# Substitutions in a nanobody designed against ParE

The target was the plasmid stabilization system protein ParE from Cytophagales: MALNVIWTEEAKNSLSDIILYLEENWTEREIRKFFVRLEECVELIALNPQRAKDSLRKPNTKEFQHSVNTTIFYQYDEVNVVILKVWANAQNPDSL

The starting nanobody, numbered sequentially along its chain, was: QVQLQESGGGLVQAGGSLRLSCAGSGRLSGALYVAWFRQAPGKEREFVSSIYPPIDFTVYRDSVKGRFTIARDNAANAVYLQMNSLKPEDTAVYYCAARGYDDPERYWGQGTQVTVSS

Here is the predicted structure of the unmutated complex.
């Protein structure tokens, strides 16, 4: 059974910034691909949270690669996966 | 396959409110995301707000934050845009758009006119 998925406010805010950027700058096809992949990533994380690599940036944190430019940061325990941030390095590395 | 119909537009005085509705002929609850756009005369169509149903996630353009609220009603198979504190600059044709999980293209409605008088 997949673990429960919880989104922090920081994760929701970071995702909101990415979506607004996509709506302003990318095609509808790329926006669709982003969401389809996001759903796949969350499902994979919830089923098997230990498989992603450990983050060098944050202690006790996993990094799951959504795409070349986007990484999902999360923590987990026996019951929950907590999505901490969705980070996009293509937006502007200095602002992230 | 999905057909969208906007409603709820009209003429309203500045400071007033309107509630737009986007109803689908197919399952709008199965859409990957639903968005509102608007287009004023002589201007490009611009993004207003969107909702991503799987995580109850909403996005707003800066100029409408705090005034507009997007929400989904699965029982009615509809998405609403509550527009409060309307300004003359909000005058536009408002379009809803939706994208199905398997569809490569976004579906667009016919649009509904919103006119805000000063």
């Amino acid at each position: 059974m997949a673990l429960n998925v919880i989104w922090t406010e920081e994760a929701k805010n970071s995702l909101s910034d990415i979506i607004l950027y996509l709506e302003e700058n990318w095609t509808e096809r790329e926006i669709r691909k982003f969401f389809v992949r996001l759903e796949e990533c969350v499902e994979l994380i919830a089923l098997n949270p230990q498989r992603a690599k450990d983050s060098l940036r944050k202690p006790n944190t996993k990094e799951f690669q959504h795409s070349v430019n986007t990484t999902i940061f999360y923590q987990y325990d026996e019951v929950n996966v907590v999505i901490l941030k969705v980070w996009a390095n293509a937006q502007n590395p200095d602002s992230l | 396959q999905v057909q969208l119909q906007e409603s709820g537009g009209g003429l309203v005085q500045a400071g007033g409110s309107l509630r737009l509705s986007c109803a689908g002929s197919g399952r709008l609850s199965g859409a990957l995301y639903v968005a509102w756009f608007r287009q004023a005369p002589g201007k490009e169509r611009e993004f207003v707000s969107s909702i991503y149903p799987p995580i109850d996630f909403t996005v707003y353009r800066d100029s409408v934050k705090g005034r507009f609220t997007i929400a989904r009603d699965n029982a009615a198979n509809a998405v609403y845009l509550q527009m409060n504190s309307l300004k003359p600059e909000d005058t536009a044709v408002y379009y809803c758009a939706a994208r199905g999980y398997d569809d490569p293209e976004r579906y667009w409605g016919q649009g509904t006119q919103v006119t805000v008088s000063s």

All structures and binding effects described here came from computational prediction, not from measurement.

## 1. Val59His + Tyr101His

Due to Val59His + Tyr101His, the predicted interaction was undermined. Val59 in CDR2 had rested on the target's Ile19 and Leu20, while Tyr101 in CDR3 had touched target Val36 and hydrogen-bonded through its backbone to target Arg32. The variant yielded no reliable complex. Polar histidine may suit these nonpolar surfaces poorly, but either substitution could have been responsible. The starting design remained the current lead.

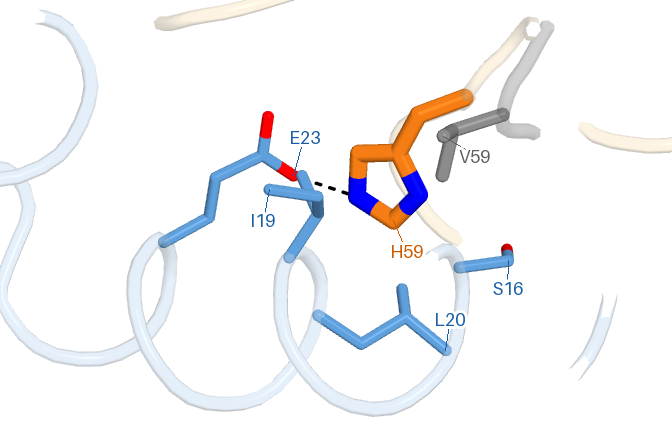
Val59His is shown by target Ser16, Ile19, Leu20 and Glu23, with the old side chain gray, the new one orange and target residues blue. Dashes in these pictures mark polar contacts in a single prediction; the text counts only contacts that most of the models share.

## 2. Arg106Lys

Next to the current lead, the Arg106Lys variant was predicted to bind equally well. Arg106 in CDR3 had formed salt bridges with target Glu23 and Glu28. Lysine kept the positive charge but paired only with Glu28, and the binder's Tyr101 gained contact with target Glu39. The bridge to Glu23 seemed dispensable. Lysine was not adopted.

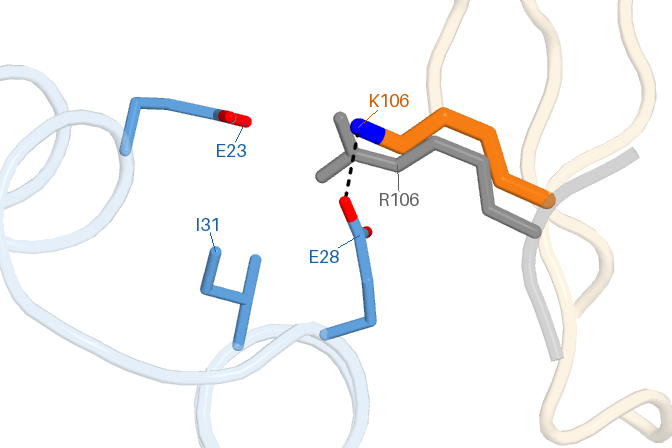
Arg106Lys is shown with target Glu23, Glu28 and Ile31.

## 3. Tyr101Phe

In silico, Tyr101Phe lowered the expected affinity and was dropped. Removing just the hydroxyl left no dependable pose. The earlier contacts did not explain this, since phenylalanine could in principle have kept both the packing on target Val36 and the backbone bond to target Arg32.

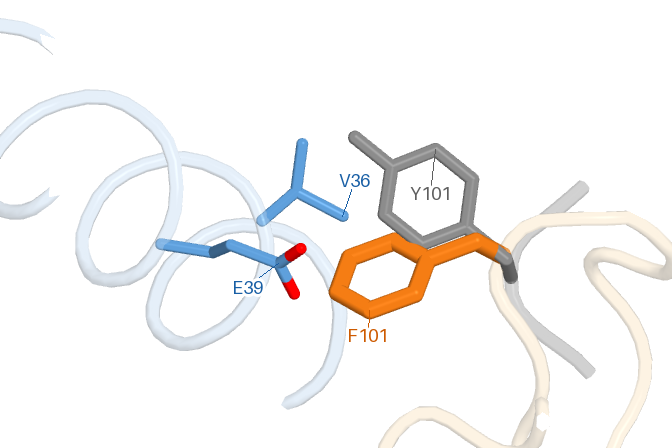
Tyr101Phe is shown with target Val36 and Glu39.

## 4. Leu32Asp + Tyr52Ser

With Leu32Asp + Tyr52Ser, the modelled interaction was essentially undisturbed. Leu32 in CDR1 had lain against target Arg32 and Phe35, whereas aspartate made no lasting contact. In CDR2, serine still touched Phe35 but lacked Tyr52's packing and hydrogen bond with target Glu39. The binder's Arg99 also left target Glu28, and Tyr101 lost its backbone bond. Why these losses cost so little was unclear, and the pair was not kept.

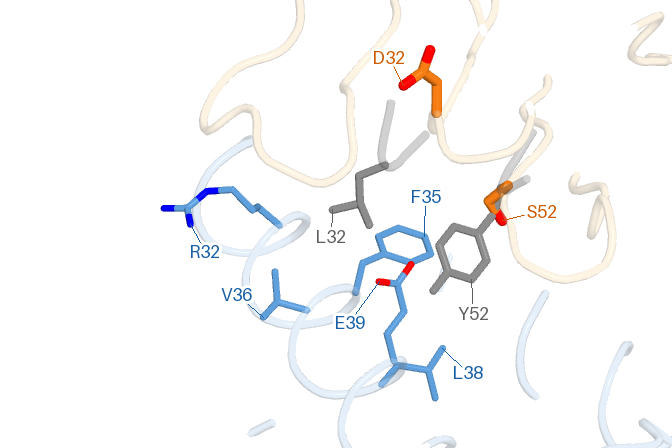
Leu32Asp + Tyr52Ser is shown with target Arg32, Phe35, Val36, Leu38 and Glu39.

## 5. Pro104Asp

Compared with the current lead, the Pro104Asp variant bound better in the prediction and took its place. Neither residue at this CDR3 position touched the target consistently, so direct contacts did not account for the gain. Replacing proline may have freed the loop, and a negative charge may have complemented the target's nearby Arg32.

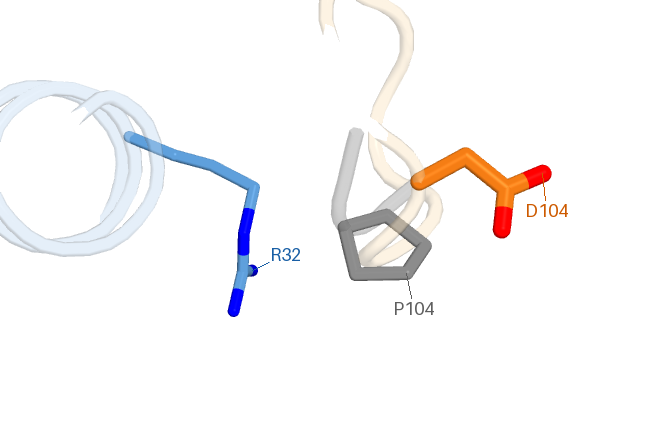
Pro104Asp is shown with target Arg32.

## 6. Tyr101Trp + Asp102Phe

Tyr101Trp + Asp102Phe reduced the computed affinity, and both were discarded. In the current lead, Tyr101 packed on target Val36 and hydrogen-bonded to target Glu39, while Asp102 had no stable partner. With bulky aromatics at both positions, no convincing complex emerged. Losing tyrosine's hydroxyl was a plausible cause, though Phe102 may have contributed.

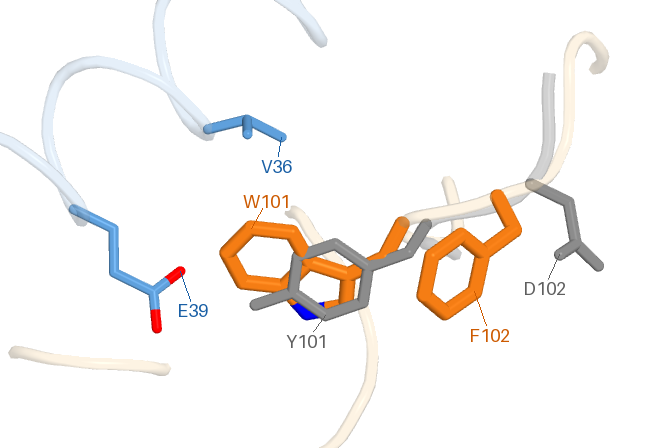
Tyr101Trp + Asp102Phe is shown laid onto the earlier design's pose, with target Val36 and Glu39.

## 7. Tyr52Trp + Arg106Ala

Owing to Tyr52Trp + Arg106Ala, the predicted interaction was reinforced, and this variant became the current lead. Tyr52 had packed on target Phe35 and hydrogen-bonded to its backbone. The larger tryptophan spread across target Phe35, Leu38 and Glu39. Alanine gave up Arg106's salt bridges, while the binder's Pro54 and Arg99 lost packing on target Glu39 and Arg32, respectively. Broader coverage of a nonpolar patch may have outweighed those losses, but neither substitution was tested alone.

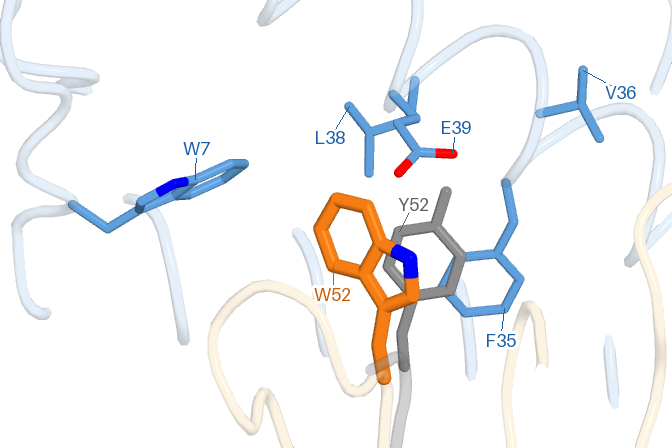
Tyr52Trp is shown with target Trp7, Phe35, Val36, Leu38 and Glu39.

## 8. Asp103Pro

The Asp103Pro variant was expected to bind about as well as the current lead. Asp103 in CDR3 had held target Arg32 through a salt bridge and a backbone hydrogen bond, whereas proline only grazed it. Those links were apparently not essential, perhaps because neighboring Asp104 also offered a negative charge. Asp103 stayed.

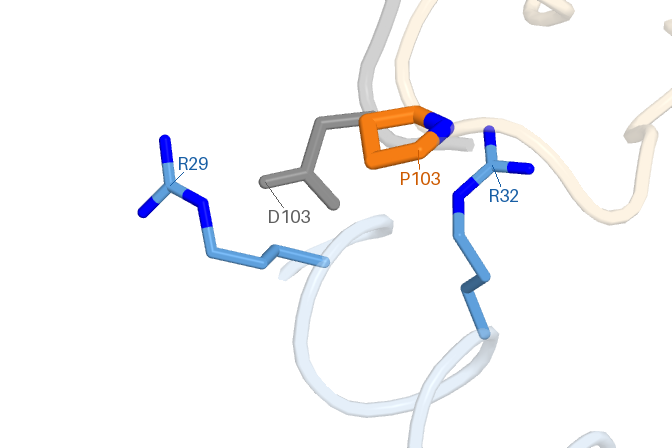
Asp103Pro is shown with target Arg29 and Arg32.

## 9. Leu32Trp

In silico, Leu32Trp sharply lowered the expected affinity and was rejected. Leucine had nestled against Arg32, Phe35 and Val36 on a target helix, but with tryptophan the binder could not be placed reliably. The rigid double ring was probably too large for that space.

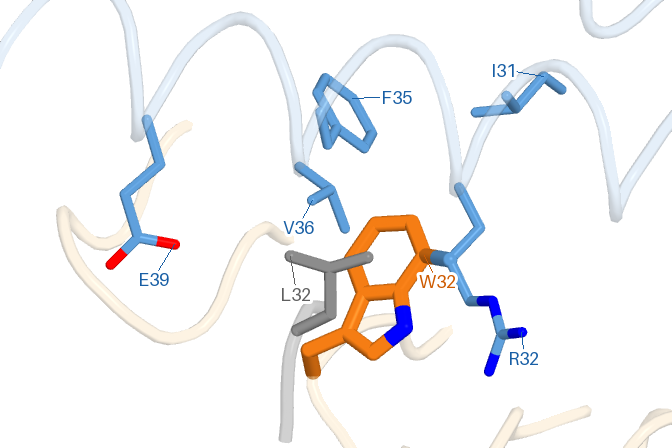
Leu32Trp is shown with target Ile31, Arg32, Phe35, Val36 and Glu39.

## 10. Tyr101Thr

Due to Tyr101Thr, the modelled interaction was severely undermined. Tyrosine had both packed against and hydrogen-bonded to target Glu39, and the threonine variant had no trustworthy pose. Threonine also carries a hydroxyl, but on a much shorter side chain, which suggested that the ring's reach mattered too. Tyr101 was retained.

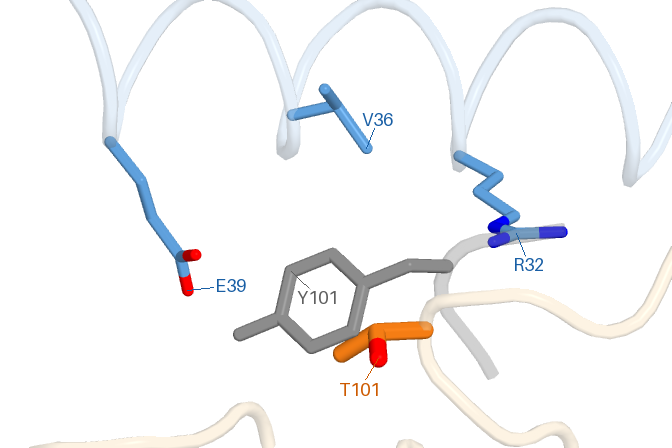
Tyr101Thr is shown with target Arg32, Val36 and Glu39.

## 11. Leu32Ile + Val59Ile

Next to the current lead, the Leu32Ile + Val59Ile variant was predicted to bind far worse and was set aside. Leu32 had covered target Arg32, Phe35 and Val36, and Val59 had covered target Ile19 and Leu20. Both substitutions preserved hydrophobicity, yet no credible complex formed. Altered branching or added bulk may have spoiled the fit, but the pair did not reveal where.

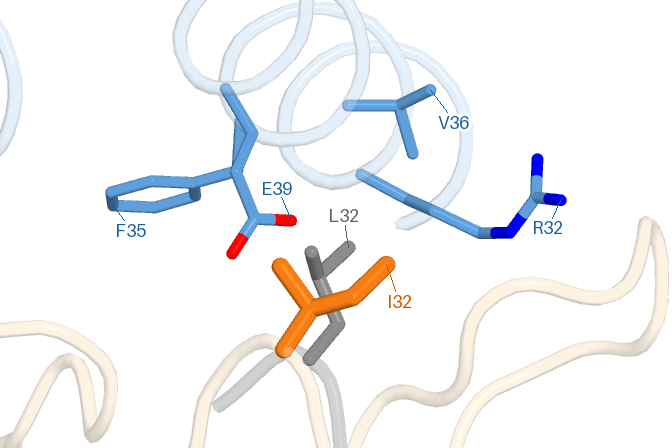
Leu32Ile is shown with target Arg32, Phe35, Val36 and Glu39.

## 12. Phe57Leu + Gly100Ser

Phe57Leu + Gly100Ser greatly raised the computed affinity, giving a new current lead. Phe57 in CDR2 had spanned target Lys12, Leu15, Ser16 and Ile19, while leucine touched only Lys12 and Leu15. Ser100 in CDR3, like glycine, merely brushed target Arg32.

Elsewhere, the binder's Trp52 reached target Leu15, the Thr58 backbone bonded to target Ser16, and Arg99 paired with target Glu23, although Asp103 lost its salt bridge. The smaller leucine may have let CDR2 settle closer to the helix, but its effect was not separated from that of serine.

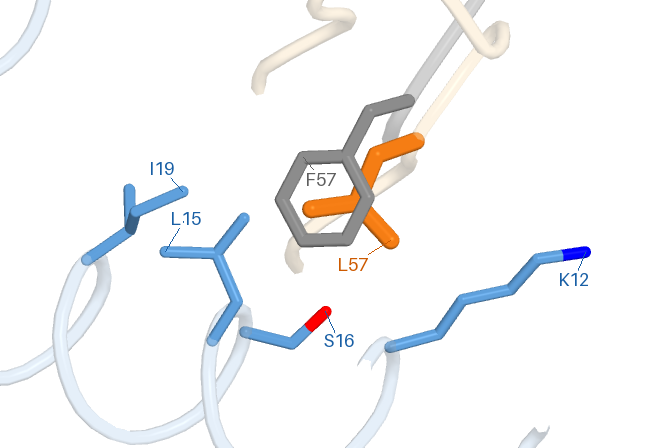
Phe57Leu is shown with target Lys12, Leu15, Ser16 and Ile19.

## 13. Pro54Asn + Asp104Phe

With Pro54Asn + Asp104Phe, the predicted interaction was badly weakened, and neither was kept. Asn54 in CDR2 hydrogen-bonded to target Glu39, which proline had only skimmed. However, Asp104 by now formed salt bridges with target Arg29 and Arg32, and uncharged phenylalanine hardly touched them.

The binder's Tyr33 also lost its hydrogen bond to target Glu23 and its packing on Phe35, while Trp52 exchanged target Trp7 for Ile19. Both the missing charge and a loosened CDR2 could have contributed.

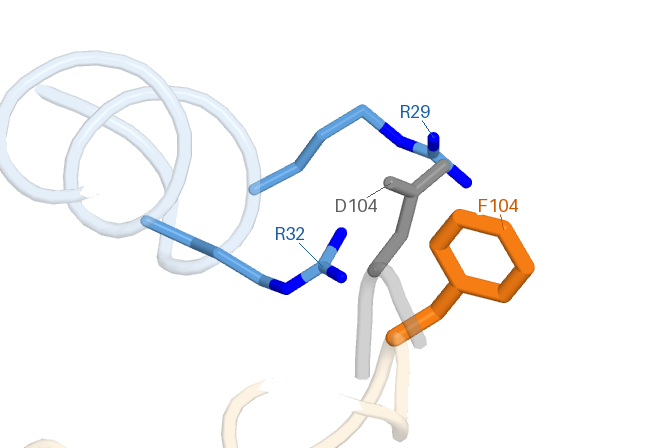
Asp104Phe is shown with target Arg29 and Arg32.

## 14. Leu32Tyr + Leu57Ile

Relative to the current lead, the Leu32Tyr + Leu57Ile variant bound worse in the model and was not pursued. Tyrosine kept none of Leu32's contacts, while Ile57 added target Ser16 to Lys12 and Leu15. The binder's Trp52 shifted from target Trp7 to Ile19 and Ile31, and Tyr101 gained Phe35, but Tyr33 again let go of Glu23 and Phe35. As with tryptophan, a large ring at binder position 32 may have fitted poorly, though Ile57 could have shared the blame.

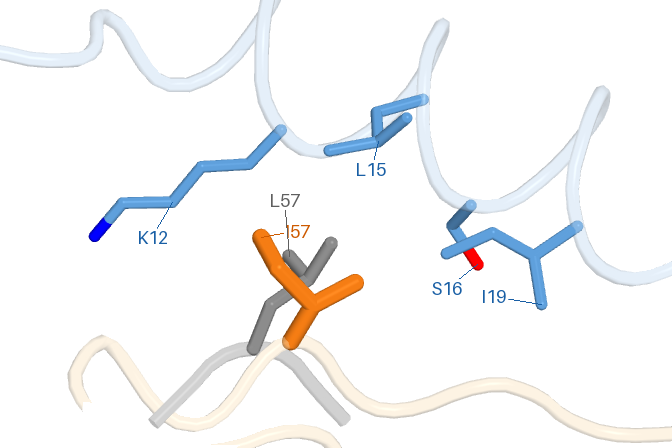
Leu57Ile is shown with target Lys12, Leu15, Ser16 and Ile19.

## 15. Leu32Ile + Pro54Ser

In silico, Leu32Ile + Pro54Ser cut the expected affinity steeply and was abandoned. Of leucine's partners, Ile32 kept only target Phe35, while Ser54 gained a hydrogen bond to target Glu39. The binder's Trp52 again traded target Trp7 for Ile19, and Thr58 lost its bond to Ser16. Both variants lacking Pro54 thus gained a hydrogen bond yet fared far worse. Proline may have held CDR2 in shape, although each variant carried a second substitution.

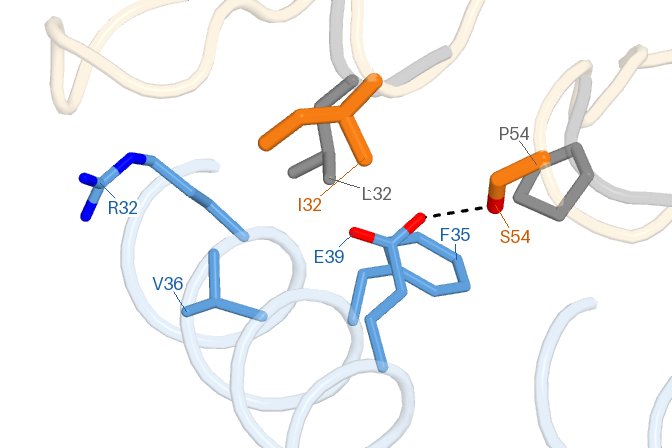
Leu32Ile + Pro54Ser is shown with target Arg32, Phe35, Val36 and Glu39.

## 16. Ser100Gly + Asp104Glu

After Ser100Gly + Asp104Glu, the computed interaction was about as strong as before, and the current lead stood. Position 100 still made only glancing contact. The longer Glu104 lost aspartate's salt bridges to target Arg29 and Arg32, but Asp103 paired with Arg32 instead, and the backbone bond to that arginine passed from Tyr101 to Asp102. The acidic CDR3 residues seemed able to cover for one another. The tolerated return of glycine also hinted that Leu57 had mattered more than Ser100.

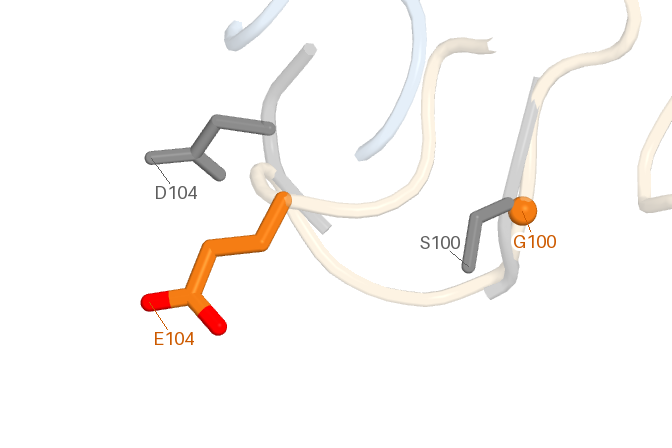
Ser100Gly + Asp104Glu is shown with the old binder laid onto the new pose and no target residue close enough to be drawn.

## 17. Val59Ile + Tyr101Leu

Beside the current lead, the Val59Ile + Tyr101Leu variant was predicted to bind worse and was dropped. Ile59 matched valine's contacts with target Ser16, Ile19 and Leu20. Leu101 packed on target Phe35 and Val36 but lacked tyrosine's hydrogen bond to Glu39 and backbone bond to Arg32. The binder's Tyr33 and Asp104 also lost packing on target Ile31 and Arg29, respectively. The missing bonds were the likelier cause, consistent with the other Tyr101 replacements.

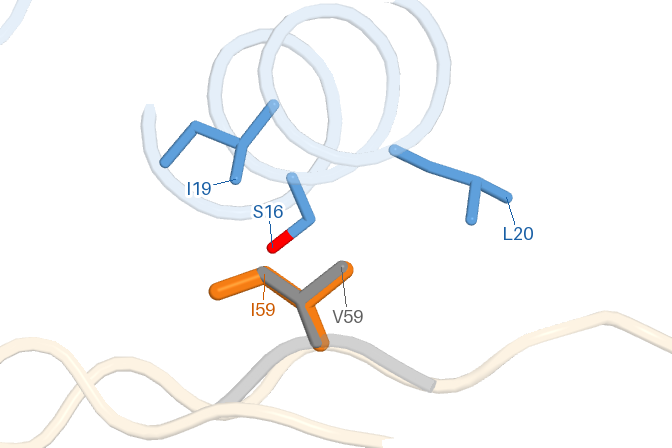
Val59Ile is shown with target Ser16, Ile19 and Leu20.

## 18. Leu32Gly

Leu32Gly lowered the modelled affinity, so leucine stayed. Without a side chain, the position lost its packing on target Arg32, Phe35 and Val36, and the binder's Asp104 lost its salt bridge to that arginine. In this lead, leucine may have helped position the arginine, although aspartate had been tolerated in the starting design alongside Ser52.

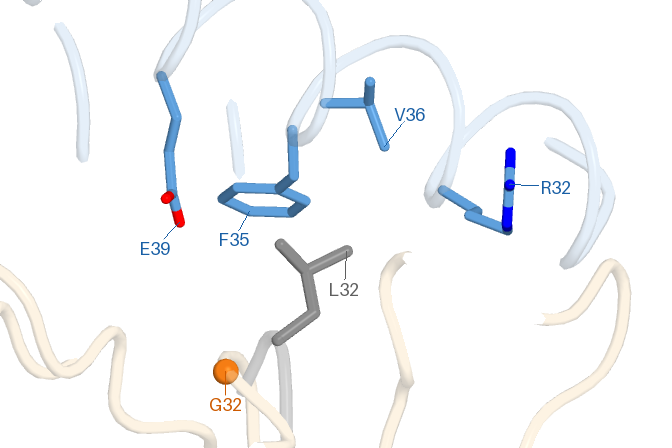
Leu32Gly is shown with target Arg32, Phe35, Val36 and Glu39.

## 19. Ala31Phe + Leu32Ile

Due to Ala31Phe + Leu32Ile, the predicted interaction was reinforced, and the variant became the current lead. Phe31 in CDR1, like alanine, made no persistent target contact. Ile32 kept target Arg32 and Phe35 but lost Val36, so the contacts did not explain the gain. Phe31 may have shaped the loop indirectly. Isoleucine had appeared earlier in two much poorer variants, so its value could not be judged apart from the accompanying substitution.

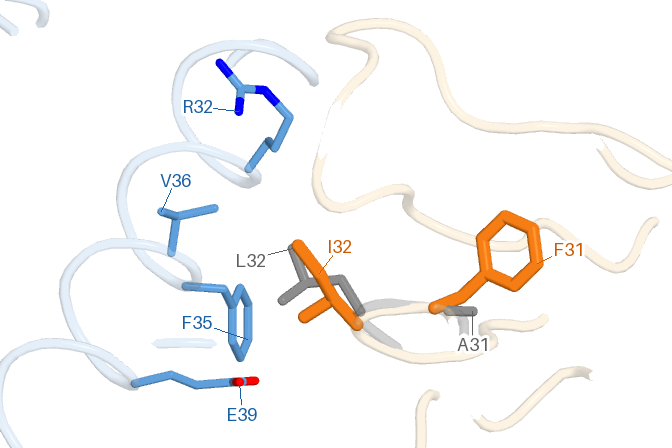
Ala31Phe + Leu32Ile is shown with target Arg32, Phe35, Val36 and Glu39.

## What the predictions favored

The best design carried Ala31Phe + Leu32Ile + Tyr52Trp + Phe57Leu + Gly100Ser + Pro104Asp + Arg106Ala. It had a confidently modelled interface and was predicted to bind far better than the starting nanobody.

Its sequence was: QVQLQESGGGLVQAGGSLRLSCAGSGRLSGFIYVAWFRQAPGKEREFVSSIWPPIDLTVYRDSVKGRFTIARDNAANAVYLQMNSLKPEDTAVYYCAARSYDDDEAYWGQGTQVTVSS

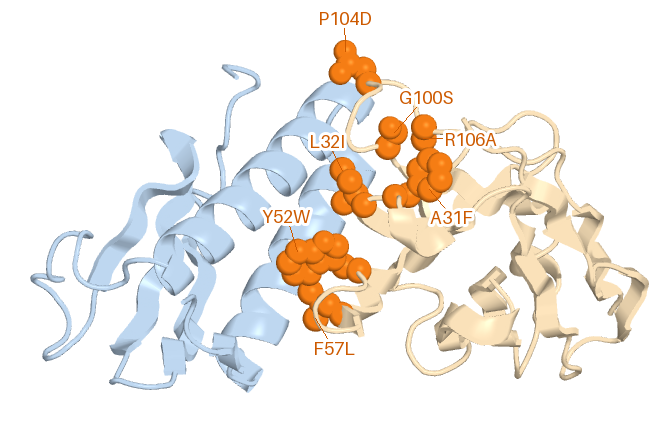
The whole final complex is shown with the target pale blue, the binder pale orange and the side chains that differ from the start as orange spheres.

The predictions favored hydrophobic side chains of well-matched size over the target's helices and the strand residue Trp7. The binder's large Trp52 spanned target Trp7, Leu15, Phe35, Leu38 and Glu39. The smaller Leu57 and Val59 lined the helix from target Lys12 to Leu20, supported by Thr58's backbone bond to Ser16. Binder position 32 was best served by a medium aliphatic residue against target Arg32 and Phe35. Tyr33, Phe47 and Ile55 added packing but were never varied.

Among polar contacts, the models favored Tyr101 reaching target Glu39, and acidic CDR3 residues, notably Asp104, facing target Arg29 and Arg32. Target Glu23 was met by the binder's Tyr33 and Arg99, and a positive charge at position 106 was not required. The binder's Glu105 remained near the like-charged target Glu28, a possible repulsion that went untested.

The predictions argued against replacing Tyr101 and against large aromatics or glycine at binder position 32. Less firmly, because the substitutions came in pairs, they also disfavored enlarging Val59, putting a hydrophobic ring at position 104, and giving up Pro54 for an extra hydrogen bond.